Side-chain edits in an antibody Fv against a PilZ domain-containing protein

The target is a PilZ domain-containing protein (residues written without a prefix): MIQDTRRAPRRQPTDLVPVTDMLSEAQIGRLGNVSETGMLLLASVPLHDDALYQLRFALPERAGRATEIDVGVHLLWSEAAHAPGQAWAGFRFLTMSEPHRQRLRAWIAEEHLV

The starting Fv (heavy chain H: and light chain L:, each numbered sequentially): VH: QITLKESGPTLVKPTQTLTLTCTVSGFSKHPAEYHWIRQPPGKALEWLGVIWHDGGTNYNAAFMSRLTITKDNSKNQVVLTMNNMDPVDTATYYCARFSEFKGFFDYWGQGTLVTVSS VL: DIQMTQSPSSLSASVGDRVTITCKASQDIRYRLAWYQQKPGKAPKLLIYDAFNLDTGVPDRFSGSGYGTDFTFTISSLQPEDIATYFCQQQYSLPFTFGQGTKLEIK

Folding the sequences together gives this model.
């Protein structure tokens, strides 16, 4: 169910949020949306099915500060986007420190307090 | 890529049962749901129902007494059955894939016009 | 059920004009609104999801805004290929519901 209490909420950023592969240190795309359990990426580089990645992105905070989130992820799927050279990619989170998880949860909840 | 195609009869008599098949071509591990949506000529689209990955269904209450949606994963097919057709059910019938990751319908079939007439 | 009321029902404009279409939901749907373009005999084509996000490959002249119940769709500079019917759809709760459409024509 798209709107229902059975799935973790997702928040999309209003601004561009680059996503970096921590191993290669390369930007691999931009954040589409994120939940407590996974993320959507609009990728600008090829990704490998079923691969594991260590990703970093910065969440904008209300005071204009940004908090970096480091997360280990498993690529569940990728599909070509309509724009050439881009692909949608869905990940589930595998590892995340508790402070980053708490910050992410708070960031997602801030949108719902609008 | 992913392609959706609706097939079935284009002419049905009143009181008959309509069966439409949506064939999904292309492979993806993307977990998504398939919906049936229709558009009467010159009118707004009407959502009919969805079949979830686990086989559960939700139907629009206005049609639920007459609708069944099933799927056959071995054939990559999603099937709409609608009983007791009436001329007001004349419409173009679409299947569409909804992505919960993306939060929108990312693929639509071309649609098939079904005319209900004696 | 959430009713989607769209205005105007039809609109005639010149190439280069700014075009605005509105959509009102009968209850709060947050930002969970999509805009579609539909040409005769064709399936709907998604332009905008979540009120303001362009689908990939959609030209920048299209935009959307709104939150809650009142939403706006804009074409900043109308092009000849934009002749179509445009409609909104709430994706907040089942049953999904659609606006009745705005038929856009070029003068």

All structures and binding outcomes described here are computational predictions, not measurements.

With H:F101→H + L:F52→P, predicted binding goes down sharply from that of the starting design, which remains the running best. In CDR-H3, H:F101 rests against R10, W77 and G90 and makes a backbone hydrogen bond to N33, while L:F52 in CDR-L2 only grazes Q12 and T14. The variant cannot be placed reliably on the target. A smaller, more polar ring may suit the site beside W77 poorly, but proline could also distort CDR-L2.

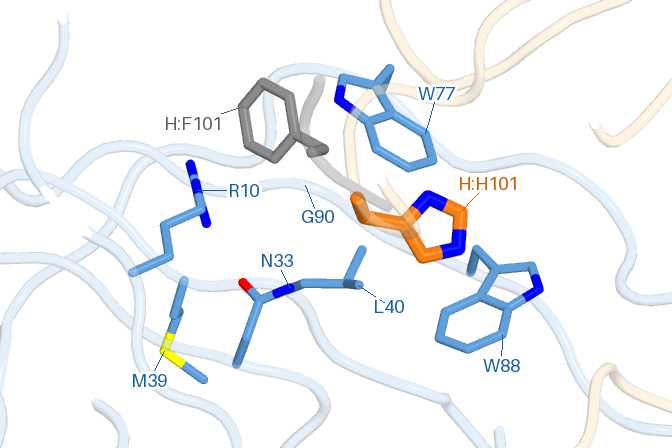
H:F101→H is laid onto the earlier pose near R10, N33, W77 and G90, with the old side chain gray, the new one orange and target residues blue. The close-ups each come from a single predicted structure, whose polar contacts are dashed; the text follows the consensus of the predictions, so the two can differ.

Variant 2 is H:S28→T + H:F98→H, and modelled binding deteriorates greatly versus the running best. H:S28 in CDR-H1 touches E79 and hydrogen-bonds to it, whereas H:F98 in CDR-H3 has no consistent target contact. Threonine keeps the hydroxyl but adds a methyl that might crowd it, and histidine might support CDR-H3 less well. With no dependable pose for the variant, neither explanation can be singled out.

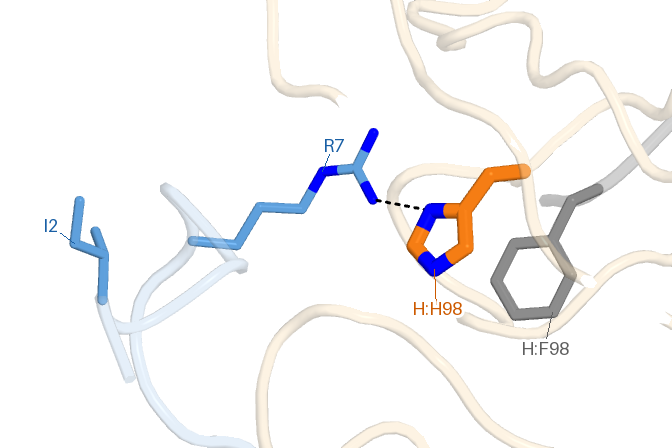
H:F98→H is shown with target residues I2 and R7.

Setting L:Q91→W against the running best gives the predicted advantage to the running best. This CDR-L3 glutamine has no lasting contact with the target, and the variant's placement is uncertain, so contacts do not explain the loss. The bulky indole may simply lack room among the neighbouring loops.

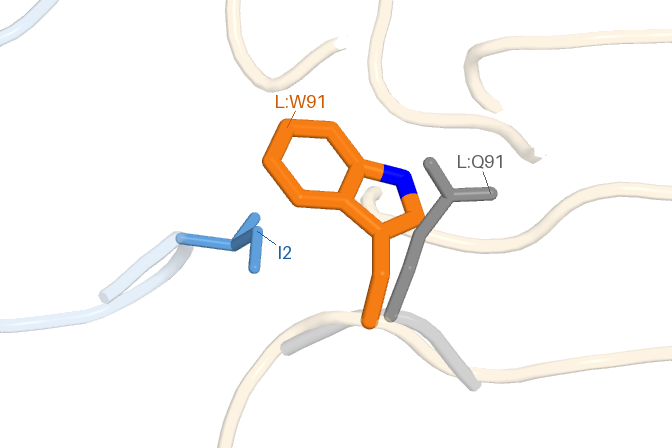
L:Q91→W is overlaid on the earlier pose beside target residue I2.

Versus the running best, H:H30→I + H:P31→M is predicted to bind far worse. In CDR-H1, H:H30 lies against W77 and E79 and hydrogen-bonds to the latter, while H:P31 just brushes W77. No clear binding arrangement emerges after the edits. Isoleucine cannot form a side-chain hydrogen bond, and removing proline may loosen the loop; either could contribute.

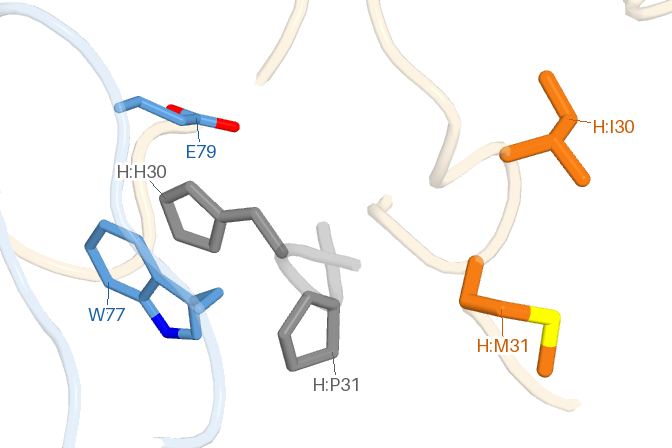
H:H30→I + H:P31→M is laid onto the earlier pose with target residues W77 and E79.

With H:F101→T + H:Y107→M, computed binding falls steeply. Both edits remove aromatic rings from CDR-H3, and the variant has no trustworthy pose. Threonine is probably too short to cover R10, W77 and G90 as phenylalanine does. H:Y107 only skims E79 and A80, which makes H:101 the likelier cause, although the pair does not isolate it.

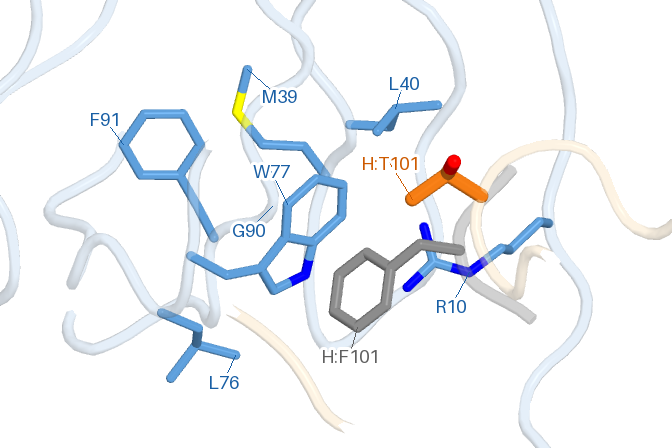
H:F101→T is superimposed on the earlier pose among target residues R10, M39, L40, L76, W77, G90 and F91.

Variant 6 is L:F96→I, and predicted binding deteriorates versus the running best. The CDR-L3 phenylalanine leans on I2, near the target's N-terminus, and with isoleucine the complex is no longer well defined. Both side chains are hydrophobic, so the size or flat shape of the ring seems to matter.

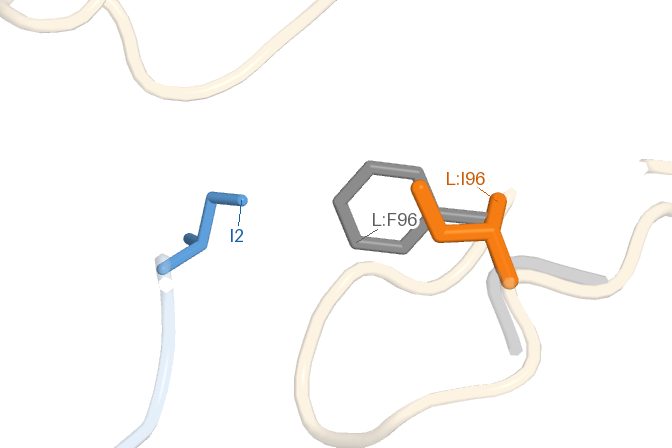
L:F96→I is laid onto the earlier pose next to target residue I2.

Between L:Y49→K and the running best, the advantage in modelled binding goes to the running best. This framework tyrosine makes only glancing contact with Q12 and W88, and the lysine variant finds no reliable pose. Such light contacts explain little, but a flexible, charged side chain may brace the adjacent loops less well than a ring.

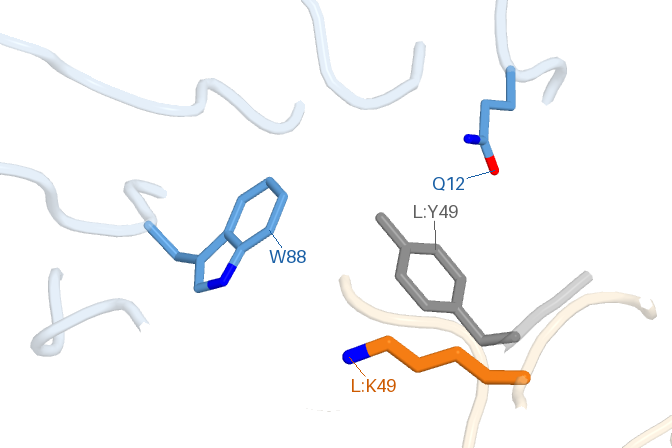
L:Y49→K is shown with target residues Q12 and W88.

Versus the running best, H:F101→W is predicted to bind far better. Tryptophan keeps the contacts with R10, W77 and G90 and the backbone hydrogen bond to N33, and it also reaches M39, L76 and F91. Elsewhere, H:D106 gains a backbone hydrogen bond to H82. The larger indole appears to fill a mostly hydrophobic site on the target's strands that phenylalanine covers only partly, a reading consistent with the histidine and threonine variants. This variant becomes the running best.

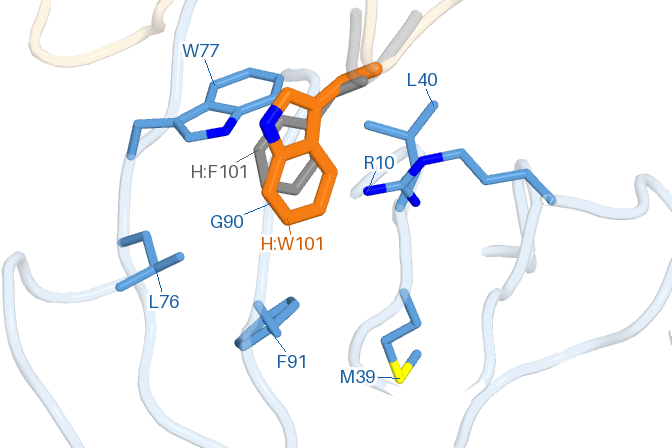
H:F101→W is shown among target residues R10, M39, L40, L76, W77, G90 and F91.

With H:W52→E, predicted binding goes up. The CDR-H2 tryptophan lies against R6, and glutamate forms a salt bridge with that same residue. An arginine in a target loop seems better served by an opposite charge than by a large aromatic surface. The edit is carried forward alongside H:W101.

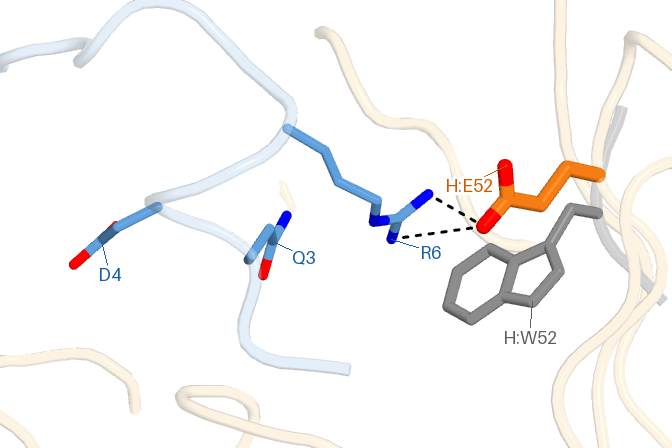
H:W52→E is shown with target residues Q3, D4 and R6.

Variant 10 is H:K102→M + L:R32→E, and computed binding weakens versus the running best. H:K102 in CDR-H3 both rests on W88 and forms a salt bridge with E79. Methionine keeps the W88 contact and adds L40, but cannot pair with the carboxylate. In CDR-L1, L:R32 has no stable contact, and its replacement scarcely reaches Q3. L:S93 also gains contact with Q3, while L:D50 loses its packing against Q12. The missing salt bridge is a plausible cause, though the light-chain charge reversal may share the blame.

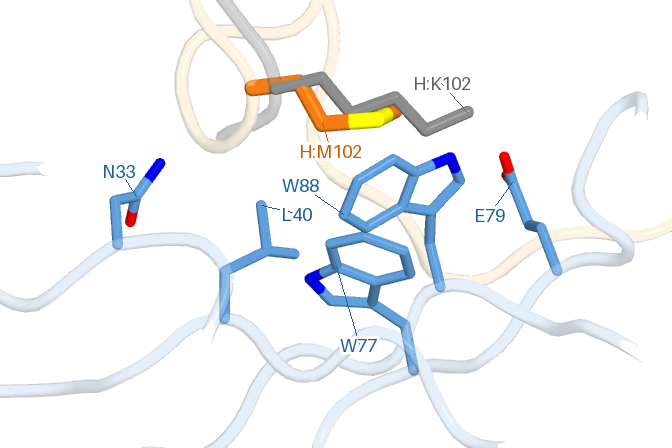
H:K102→M is shown with target residues N33, L40, W77, E79 and W88.

Comparing H:R97→Y with the running best, predicted binding favors the running best. The arginine at the base of CDR-H3 forms a salt bridge with E79, whereas tyrosine makes no persistent target contact. H:S28 loses its hold on E79, and H:H30 no longer packs against it. A new salt bridge from H:K29 to D49 and a backbone hydrogen bond from H:E100 to R7 apparently do not compensate. This single edit suggests that E79 needs a positive partner here.

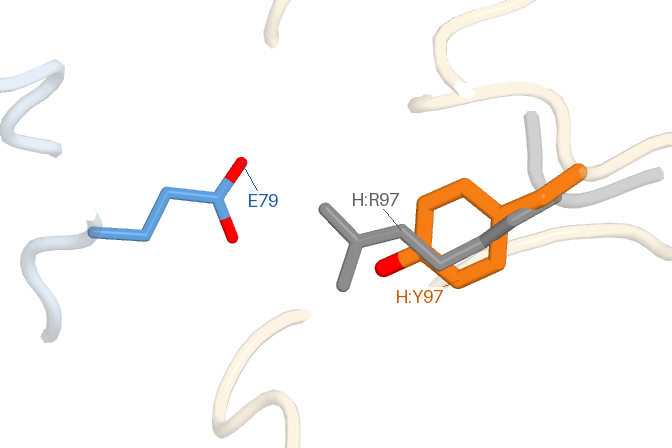
H:R97→Y is shown beside target residue E79.

Versus the running best, L:L94→A is expected to bind far worse. Neither side chain at this CDR-L3 position steadily touches the target in this comparison, yet the Fv shifts, losing the hydrogen bond from H:H30 to E79 and a salt bridge from L:R30 to E111. The effect looks indirect: leucine's bulk may help hold the loops in their binding arrangement.

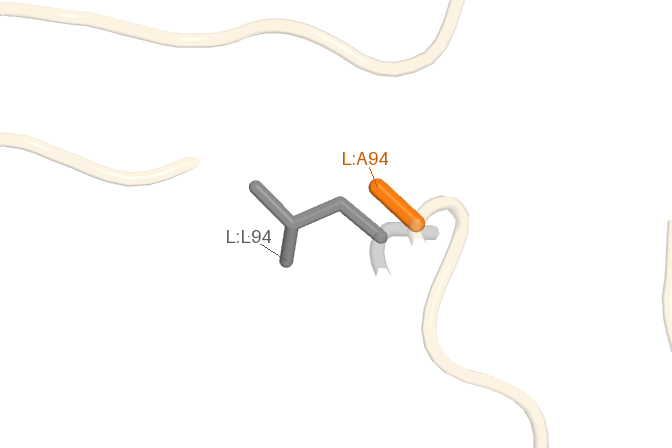
L:L94→A is shown with the old binder laid onto the new pose and no target residue near enough to draw.

With H:H30→R + H:W101→M, modelled binding drops sharply. Arginine preserves the packing against W77 and E79 and turns the hydrogen bond to E79 into a salt bridge. Methionine retains R10, L40, W77, G90 and the backbone bond to N33, but gives up M39, L76 and F91. Elsewhere, H:F104 meets W88, H:S28 stops packing against E79, and H:E33 loses a salt bridge with R7. An underfilled site around H:101 would fit the other edits at that position, though a cost from the arginine cannot be excluded.

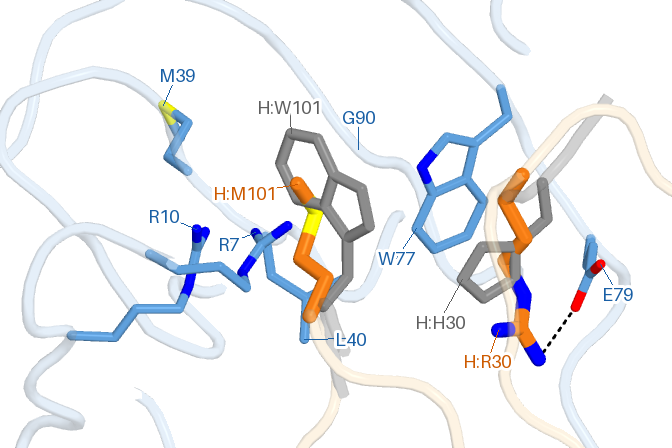
H:H30→R + H:W101→M is shown with target residues R7, R10, M39, L40, W77, E79 and G90.

Variant 14 is H:A32→V + L:Y31→V, and predicted binding improves over the running best. H:32 in CDR-H1 makes no regular target contact as either residue, and valine at L:31 in CDR-L1 gives up the tyrosine's faint contacts with R10, R11 and Q12. H:S28 loses its packing and hydrogen bond with E79, and H:H30 loses its hydrogen bond there too. The contacts do not account for the gain, which might come from better packing within either loop. Both edits are carried forward.

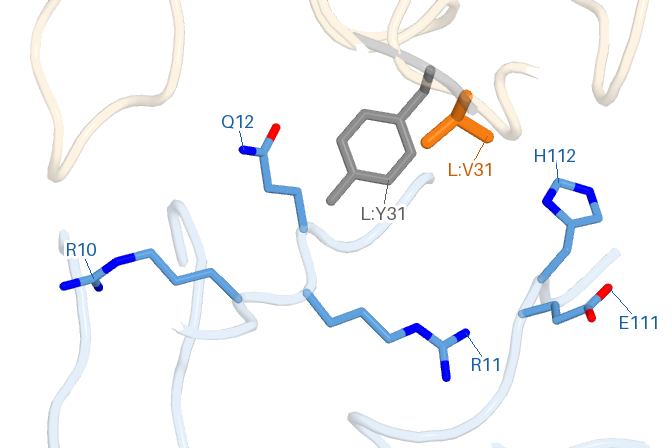
L:Y31→V is shown with target residues R10, R11, Q12, E111 and H112.

L:T56→S against the running best is roughly a tie in predicted binding. The CDR-L2 threonine nestles against L42, A81 and A83 and hydrogen-bonds to the backbone of H82 and A83. Serine keeps the bond to A83 and otherwise touches H82 and bonds to Q86. L:N53 gains a hydrogen bond to Q12, and L:Y67 trades packing against H112 for a bond to the E111 backbone, while H:D106 and H:Y107 lose their interactions with H82. Gains and losses seem to cancel, and threonine stays.

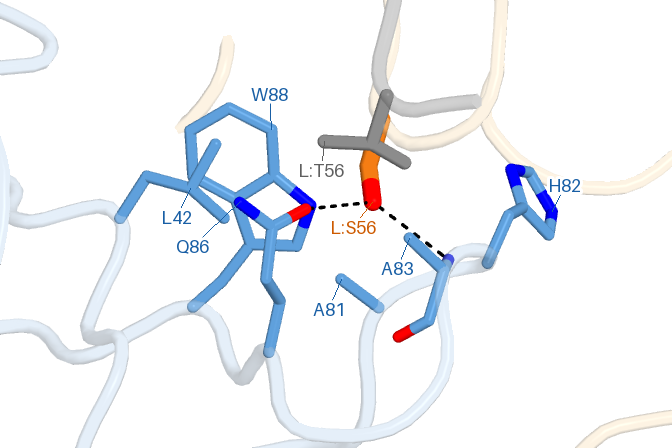
L:T56→S is shown with target residues L42, A81, H82, A83, Q86 and W88.

The best design overall carries H:A32→V + H:W52→E + H:F101→W + L:Y31→V. It is predicted to bind far better than the start, and its interface is modelled with confidence.

Its sequence is: VH: QITLKESGPTLVKPTQTLTLTCTVSGFSKHPVEYHWIRQPPGKALEWLGVIEHDGGTNYNAAFMSRLTITKDNSKNQVVLTMNNMDPVDTATYYCARFSEWKGFFDYWGQGTLVTVSS VL: DIQMTQSPSSLSASVGDRVTITCKASQDIRVRLAWYQQKPGKAPKLLIYDAFNLDTGVPDRFSGSGYGTDFTFTISSLQPEDIATYFCQQQYSLPFTFGQGTKLEIK

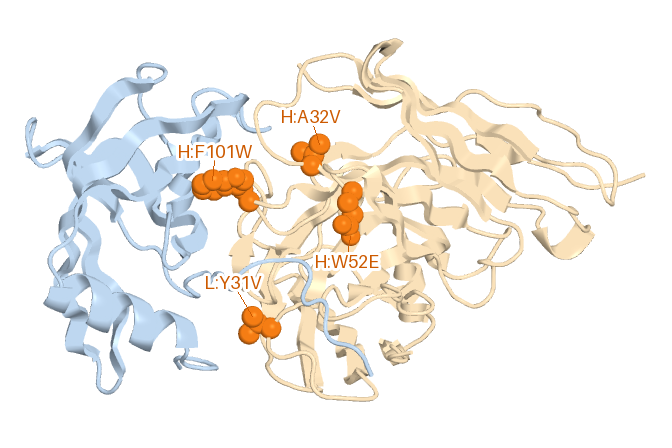
The whole final complex is shown with the target pale blue, the binder pale orange and the side chains that differ from the start as orange spheres.

Against this target, the predictions favor above all a large aromatic side chain at H:101, where tryptophan spans R10, M39, L40, L76, W77, G90 and F91. Around it they favor complementary charges: H:R97 and probably H:K102 for E79, and glutamate at H:52, joined in the final model by H:E33, for R6. CDR-L2 adds hydrogen bonds through L:D50 to Q12 and L:D55 to H82, and either threonine or serine serves at L:56. The valines at H:32 and L:31 are favored as a pair, for reasons that remain unclear.

The predictions argue against smaller side chains at H:101, although these appear only alongside other edits, and against removing the positive charges that face E79. They also disfavor tryptophan at L:91 and support keeping L:Y49, L:L94 and L:F96, whose bulk seems to matter more than their modest target contacts suggest.